Side-chain swaps in an antibody Fv against a putative Se/S carrier protein

The target is a putative Se/S carrier protein-like domain-containing protein, or possibly one domain of it.

Target sequence: MKTYYVLFPNHMNAIRLKEILTRRNYRVTIVPTPRELSASCGISLLICEEDIDDIKAIIEKKRVETLGIASIEKATCPMKD

Starting Fv, numbered sequentially along each chain: VH: QVQLVQSGAEVKKPGSSVKVSCKASGGTISKLFISWVRQAPGQGLEWMGWILALQGKTNYAQKFQGRVIITADESSNTAYMELNSLKSEDTAVYYCAKPRYNIIIDFNSPYPFALNIWGQGTMVTVSS VL: DIVLTQTPLSLPVSLGDQASISCRSSQSLLDSNGNNDLHWYLQKPGQSPKLLIYKVSNRASGVPDRFSGSGSGTDFTLKISRVEAEDLGVYFCSQAYSNQTLTFGAGTKLELK

Co-folded model of the target and the binder:
């Protein structure tokens, strides 16, 4: 099971993209950045795998500053992480 | 979990080239961030470069710029490190390694964090 | 480039001793979010390096709690509360964030007296 994160250089861009995606009815959640992905600010957007291509296009069109999109393989234990 | 298995030991003459392979299992090589690190006998670890093949991105340590070529072949699920113009000081164990996470899209790279998964190493001996 | 300086380069111990290894960076590793991307690896004889601690103080999976890391900015420390035989080997610190490159310290060999 993989979880997908949009990474940002600062909180402003995370909030901006969250607002854009919410208005377009994408599932997006602000989450603490996983410790493994520490190259960015302390918050990230959790996104769905099926939306990655659309979100990439929106990031480019709206010129939202992001560092990229990464995934982490998670254990299947739902009560942890 | 991804595993990294490297090609066997090689003996080379000065001035030749070597190409070390790093085959992935449990993941698609183009979606893996792969770093190459070497270790001369009795010495420390020295980073050589990394690849993110999905985006056609590589980065090489300044010391190796112009001599090292890092590639990936999706059909064989294998990354390669080629070091040209070999010298005796290039005698070392060469490792491929990756972080636990996968970089899907890189817009201005988070560089590699901690390297969790290491290949077994490939000894390359350069002697005349 | 960032230079990591480890001290000592050799650390003779008896089993059961406490051990302490220092890593000093030529420039601060503290980012604007309060993170330090300083990591520790252990290389046992004849083996590949293994991640021990990431981001100063986070133990990698399966690492015993006798290992702890601390520090910030330029000065970092790895401590082993009670050295066991399987802890012998060479310890490397690394930084992994600056200029999209990795840098390693020269290593500290933990060995029996």

All structures and outcomes here come from comparing computed models, and none is measured.

Design 1. What do VH Pro110→Gly and Phe113→Asn in CDR-H3 do, together with VL Asp37→Thr in CDR-L1?

Prediction: They are expected to destabilize the complex. Originally, VL Asp37 hydrogen-bonds to target Ser38, and both VH residues graze target Ala39. The variant cannot be placed reliably, so a lost bond or a floppier loop is only a possible cause.

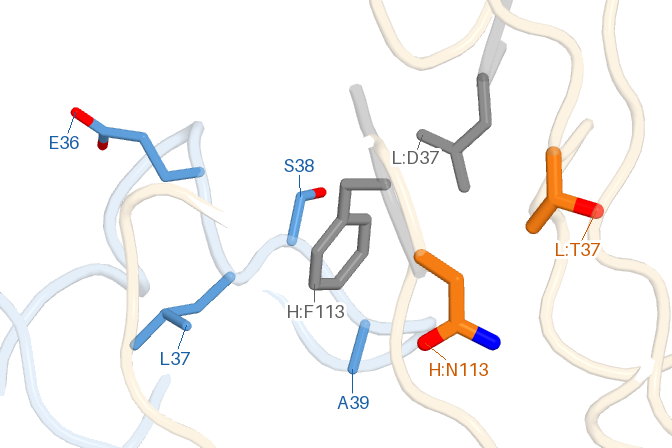
VH Phe113→Asn and VL Asp37→Thr near target Glu36 to Ala39, with old side chains gray, new ones orange and target residues blue. Dashes in these pictures mark polar contacts in a single prediction; the discussion ignores those that don't recur across predictions.

Design 2. How do VH Tyr101→Ala and Asn102→Asp in CDR-H3 fare?

Prediction: The calculation disfavors them. In the incumbent, still the starting design, VH Tyr101 rests against target Glu36 and Leu37, and VH Asn102 pairs its backbone with target Ser71. No dependable arrangement emerges afterward, perhaps because alanine cannot cover the surface the ring did.

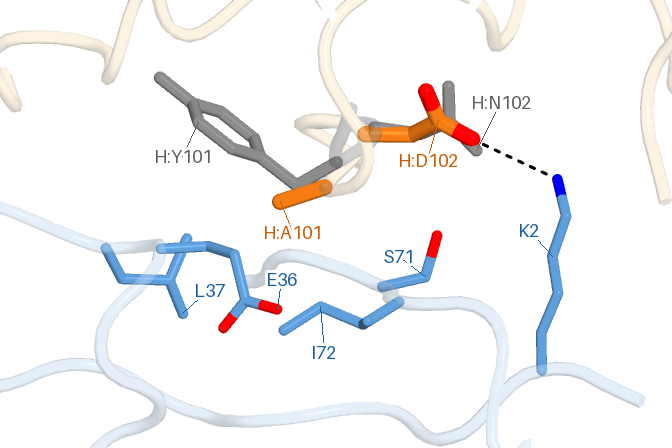
VH Tyr101→Ala and Asn102→Asp beside target Glu36, Leu37 and Ser71.

Design 3. What about VH Tyr101→Asn, Asn102→Gln and Phe113→Val?

Prediction: Modelled binding is weaker. Two aromatic rings near target Glu36 give way to smaller groups, which may cost packing, but the new complex is too uncertain to show it.

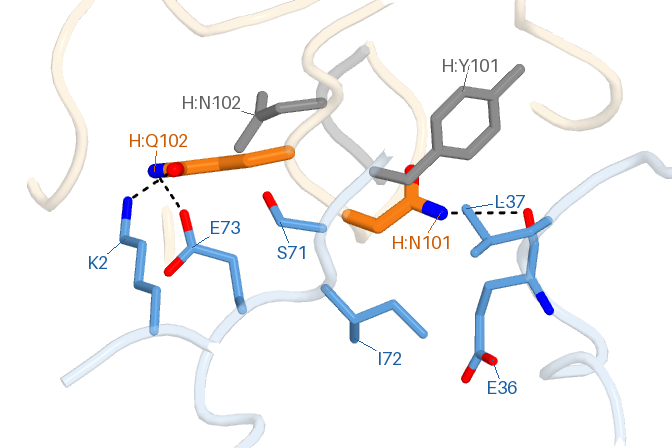
VH Tyr101→Asn and Asn102→Gln with target Glu36, Leu37 and Ser71.

Design 4. What follows from VH Asn102→Asp and Ser109→Ile in CDR-H3?

Prediction: Computed binding is much stronger, and this becomes the incumbent. Where serine only brushed target Leu67, VH Ile109 nestles against target Leu7, Leu67 and Gly68 and forms a backbone hydrogen bond with Leu67. VH Asp102 keeps the backbone bond to target Ser71, and VH Arg100 gains contact with target Ile72. Covering the two leucines with a hydrophobic side chain is the likeliest benefit, although neither swap is tested alone.

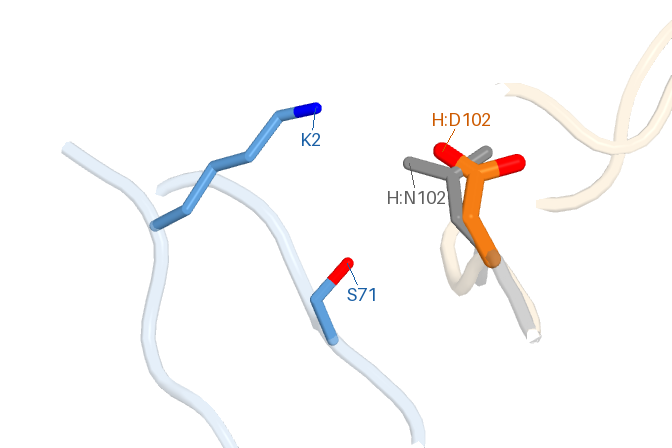
VH Asn102→Asp beside target Lys2 and Ser71.

Design 5. How does the complex respond to VH Pro99→Asn and Ile105→Trp in CDR-H3?

Prediction: The pair is strongly disfavored by the calculation. VH Ile105 lies against target Lys56 and Ile69, while VH Pro99 has no consistent target contact. The variant has no trustworthy placement. Proline may brace the loop, or the larger ring may fit poorly among its present neighbors.

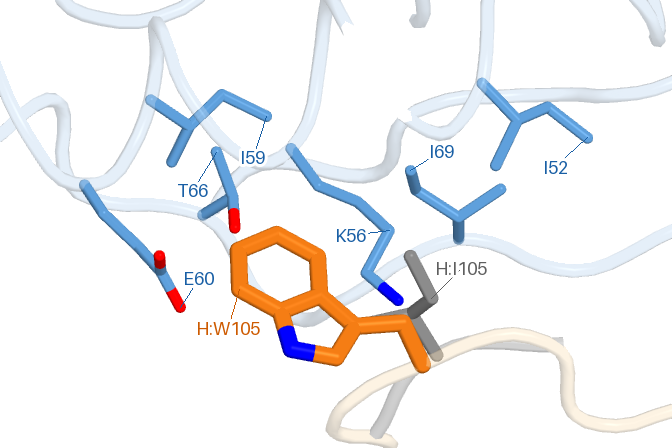
VH Ile105→Trp among target Lys56, Ile59, Glu60 and Ile69.

Design 6. What do VH Leu32→Ile in CDR-H1 and Ile104→Thr in CDR-H3 bring?

Prediction: Expected binding is far weaker. VH Leu32 only skims target Lys2, but VH Ile104 sits among target Tyr4, Ile52, Ile69, Ala70 and Ser71. A smaller, polar threonine plausibly suits this largely hydrophobic patch less well, though the new contacts cannot be established.

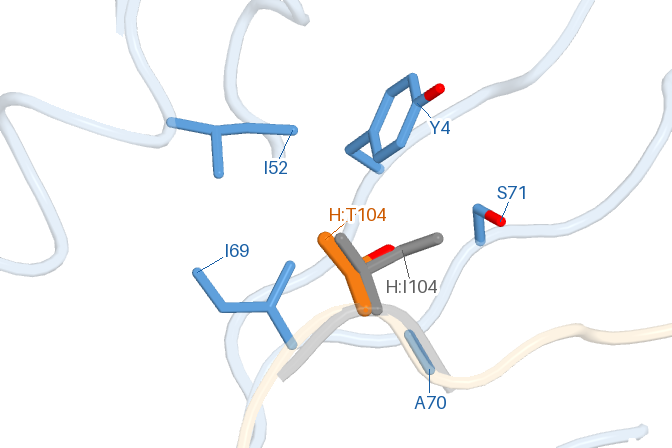
VH Ile104→Thr amid target Tyr4, Ile52 and Ile69 to Ser71.

Design 7. What if CDR-H3 takes VH Ile105→Tyr and Asn108→Leu?

Prediction: These swaps greatly destabilize the modelled complex. VH Tyr105 keeps the old contacts, reaches target Ile52 and hydrogen-bonds to target Asp53, while VH Leu108 retains the backbone bond to target Leu67. However, VH Phe107 loses target Ile59 and Thr66, and VH Lys31 loses its salt bridge to target Glu49. Those losses may outweigh the local gains.

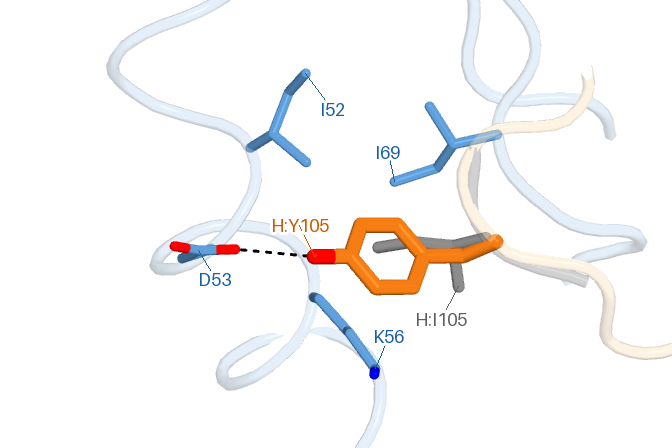
VH Ile105→Tyr with target Ile52, Asp53, Lys56 and Ile69.

Design 8. How do VH Arg100→Lys in CDR-H3 and VL Asn33→Asp in CDR-L1 compare with the incumbent?

Prediction: They are disfavored by the calculation. Lysine preserves the salt bridge to target Glu36 and the contact with target Ile72, and VL residue 33 stays at the fringe, by target Ser40. The bridge from VH Lys31 to target Glu49 disappears, but the swapped residues' own contacts explain little.

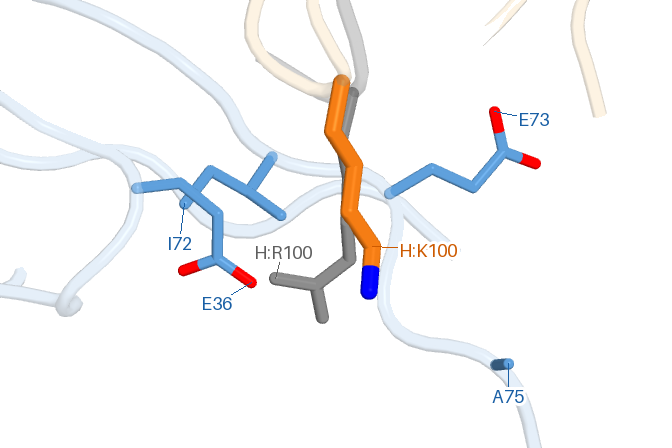
VH Arg100→Lys near target Glu36, Ile72 and Glu73.

Design 9. What comes of VH Ile105→Trp and Phe107→Leu in CDR-H3?

Prediction: They are expected to stabilize the complex, and both are carried forward. VH Trp105 holds on to target Lys56 and Ile69 and extends over Ile59 and Glu60. VH Leu107 gives up target Ile59 but stays against Thr66, Leu67 and Gly68. The contrast with design 5 suggests that tryptophan needs a smaller neighbor, an intact VH Pro99, or both.

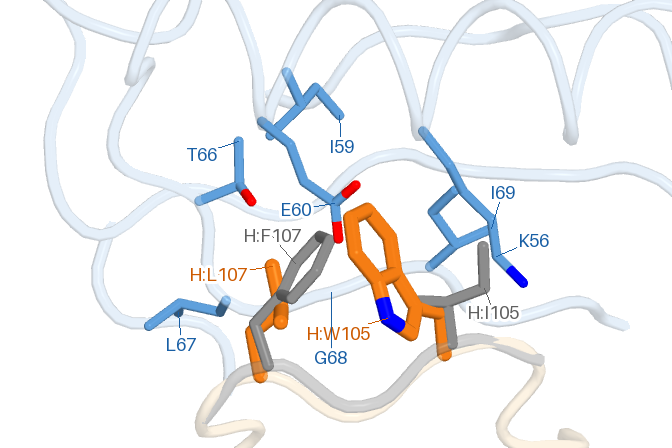
VH Ile105→Trp and Phe107→Leu against target Lys56, Ile59, Glu60 and Thr66 to Ile69.

Design 10. What is the effect of VH Ile109→Val with VL Lys55→Arg in CDR-L2?

Prediction: Modelled binding is much weaker. Valine still touches target Leu67 but loses the backbone bond to it, along with Leu7 and Gly68. VL Arg55 hydrogen-bonds to target Ser38, whereas lysine bonded to the Leu37 backbone, and VH Leu107 slips off target Thr66. Valine may be too short, though the VL swap could also contribute.

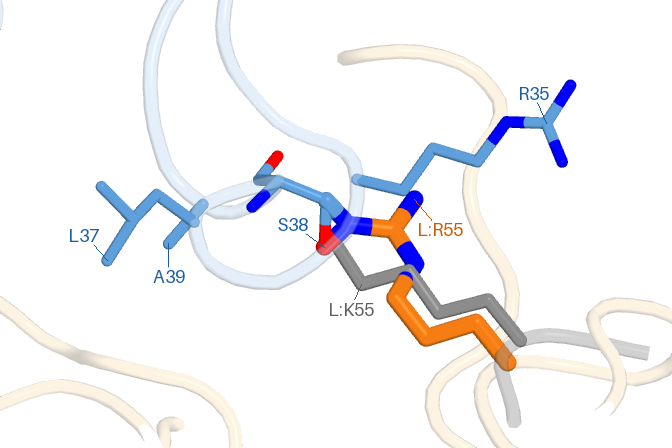
VL Lys55→Arg beside target Arg35, Leu37 and Ser38.

Design 11. What about VH Ile109→Thr with the framework swap VL Tyr54→Leu?

Prediction: The calculation disfavors this design. VL Leu54 meets target Arg35 and Glu36 as tyrosine did. VH Thr109 keeps only its packing against target Leu67, and VH Leu107 loses target Gly68. This again suggests that isoleucine's reach matters.

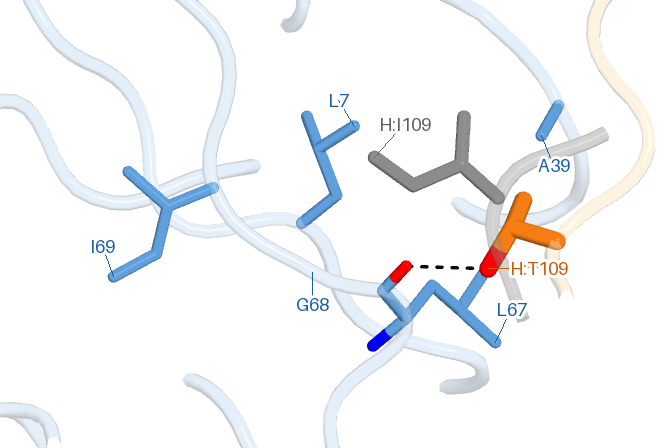
VH Ile109→Thr with target Leu7, Leu67 and Gly68.

Design 12. How do VH Pro99→Asn, Asn108→Ala and Asn116→Arg in CDR-H3 fare?

Prediction: Together they sharply destabilize the computed complex. Of the original residues, only VH Asn108 steadily engages the target, through a backbone bond to Leu67. The variant's position is unresolved. Both designs that replace VH Pro99 end this way, hinting at a role in loop shape.

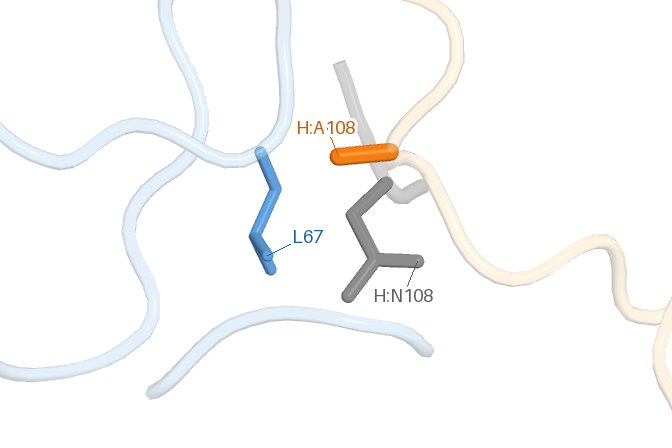
VH Asn108→Ala next to target Leu67.

Design 13. What happens with VH Tyr101→Ala, Leu107→Gly and Ile109→Gly?

Prediction: Binding is computed to be far weaker. Alanine merely brushes target Leu37, and the glycines surrender the packing around target Leu7 and Thr66 to Gly68. Also gone are the salt bridge from VH Arg100 to target Glu36 and the backbone bond from VH Asn108 to target Leu67. The removed side chains probably both bury surface and steady the loop.

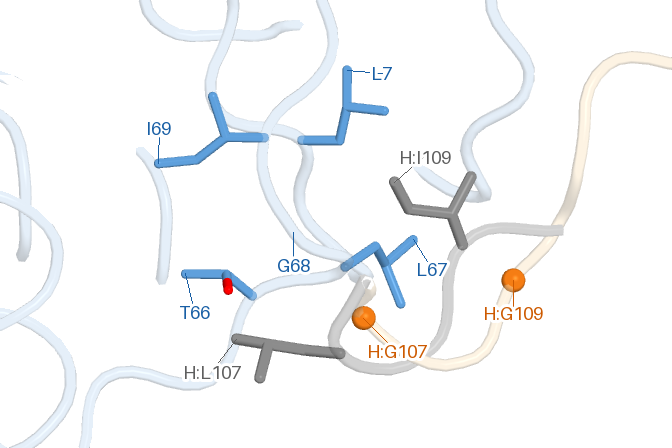
VH Leu107→Gly and Ile109→Gly by target Leu7 and Thr66 to Ile69.

Design 14. What do VH Ile103→Thr and Tyr111→Thr in CDR-H3 do?

Prediction: The calculation heavily disfavors them. VH Ile103 has only glancing contact with target Ile69 and Ala70, and VH Tyr111 has none that persists. The variant cannot be positioned with confidence, and the contacts do not explain why.

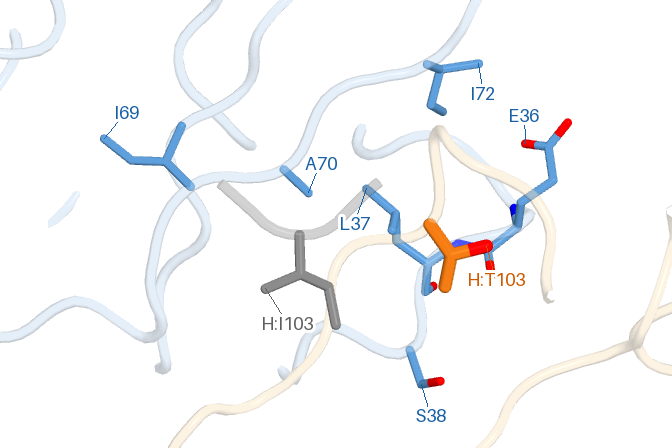
VH Ile103→Thr, overlaid on the incumbent's pose, near target Leu37, Ile69 and Ala70.

Design 15. What results from VH Trp105→Val with VL Asn58→Glu in CDR-L2?

Prediction: Much weaker binding is expected. VL Glu58 turns a hydrogen bond with target Arg35 into a salt bridge. VH Val105 picks up target Gly68 but abandons Ile59 and Glu60. VH Leu107 loses target Thr66 and Leu67, although VH Asn108 now leans on the latter. The new charge pair apparently cannot repay the lost packing.

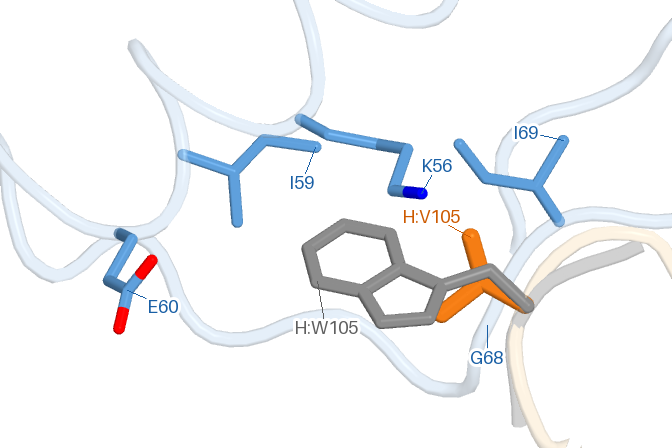
VH Trp105→Val among target Lys56, Ile59, Glu60 and Ile69.

Design 16. What if VH Asn108→Leu accompanies VL Tyr54→Arg?

Prediction: The pair is expected to destabilize the complex greatly. VH Leu108 keeps the backbone bond to target Leu67. VL Arg54 gains a salt bridge to target Glu36 but leaves Arg35, whose like charge may repel it. VH residue 107 also loses target Thr66, as in design 7, which shares the VH swap, so either change could be responsible.

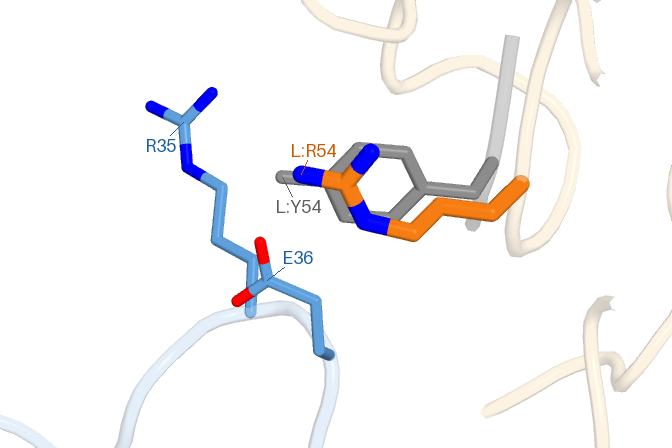
VL Tyr54→Arg beside target Arg35 and Glu36.

Design 17. How do VH Asp102→Gly and Asp106→Glu in CDR-H3 turn out?

Prediction: They are strongly disfavored by the calculation. Glycine retains the backbone bond to target Ser71 but forfeits the salt bridge that the incumbent's VH Asp102 makes with target Lys2. VH residue 106 hardly meets target Leu67 in either form. VH Leu107 loses target Thr66, and VH Ile109 its backbone bond to target Leu67. Lost charge and added flexibility may both matter.

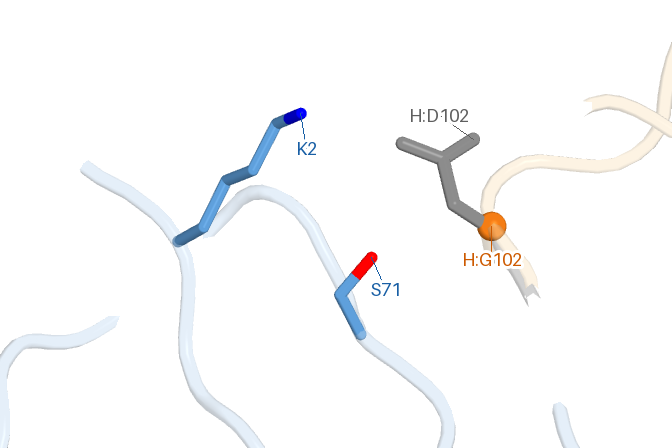
VH Asp102→Gly with target Lys2 and Ser71.

Design 18. What comes of VH Arg100→Leu and Pro112→Tyr in CDR-H3, with VL Ala60→Glu in CDR-L2?

Prediction: Modelled binding is far stronger, and all three swaps are kept. Where proline made only light contact, VH Tyr112 lies across target Glu36, Leu37 and Ser38 and hydrogen-bonds to the Glu36 backbone. VH Leu100 rests on target Glu36, giving up arginine's salt bridge there and its contacts with target Ile72 and Glu73. VL Glu60 makes no lasting contact. Fuller coverage of the target loop plausibly outweighs the lost bridge, but no swap is isolated.

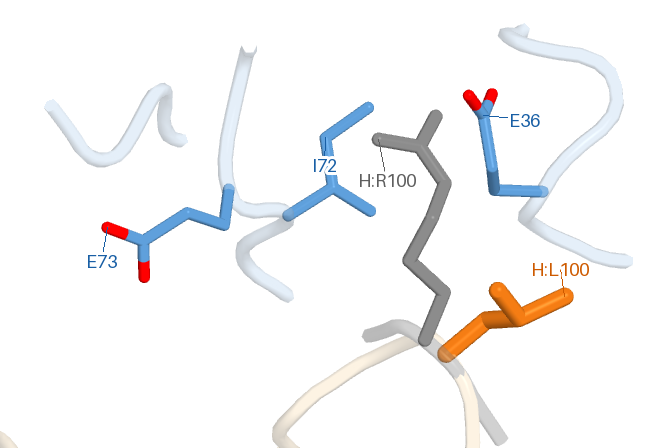
VH Arg100→Leu near target Glu36, Ile72 and Glu73.

Design 18 is the best overall, with a confidently modelled interface and much stronger predicted binding than the start. It carries VH Arg100→Leu, Asn102→Asp, Ile105→Trp, Phe107→Leu, Ser109→Ile and Pro112→Tyr, plus VL Ala60→Glu.

Final sequence: VH: QVQLVQSGAEVKKPGSSVKVSCKASGGTISKLFISWVRQAPGQGLEWMGWILALQGKTNYAQKFQGRVIITADESSNTAYMELNSLKSEDTAVYYCAKPLYDIIWDLNIPYYFALNIWGQGTMVTVSS VL: DIVLTQTPLSLPVSLGDQASISCRSSQSLLDSNGNNDLHWYLQKPGQSPKLLIYKVSNRESGVPDRFSGSGSGTDFTLKISRVEAEDLGVYFCSQAYSNQTLTFGAGTKLELK

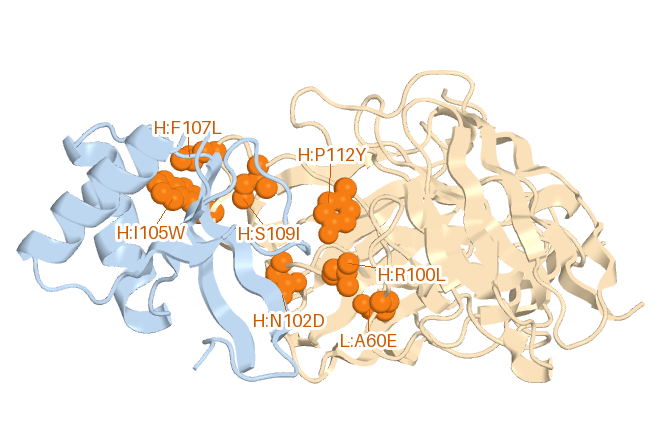
The whole final complex, with the target pale blue, the binder pale orange and side chains that differ from the start as orange spheres.

Against this target, the predictions favor a CDR-H3 that pairs its backbone with target strand residues Leu67, Ile69 and Ser71 and covers the adjoining surface with hydrophobic side chains. These are VH Ile104 by target Tyr4 and Ile52, a broad VH Trp105 on the helix with the smaller VH Leu107 beside it, and VH Ile109 reaching target Leu7. An acidic VH residue 102 complements target Lys2. On the target loop from Arg35 to Ser38, the favored design uses VH Leu100, Tyr101, Pro110 and Tyr112 for packing, with hydrogen bonds from VH Tyr112, VL Tyr54 and VL Lys55.

Because the swaps come in groups, preferences at single positions remain inferences. The predictions disfavor designs that shrink VH residues 101, 104, 105 or 109, put glycine into CDR-H3, or replace VH Pro99 or Asn108. They also argue against accepting a new salt bridge or hydrogen bond at the cost of packing along the target strand.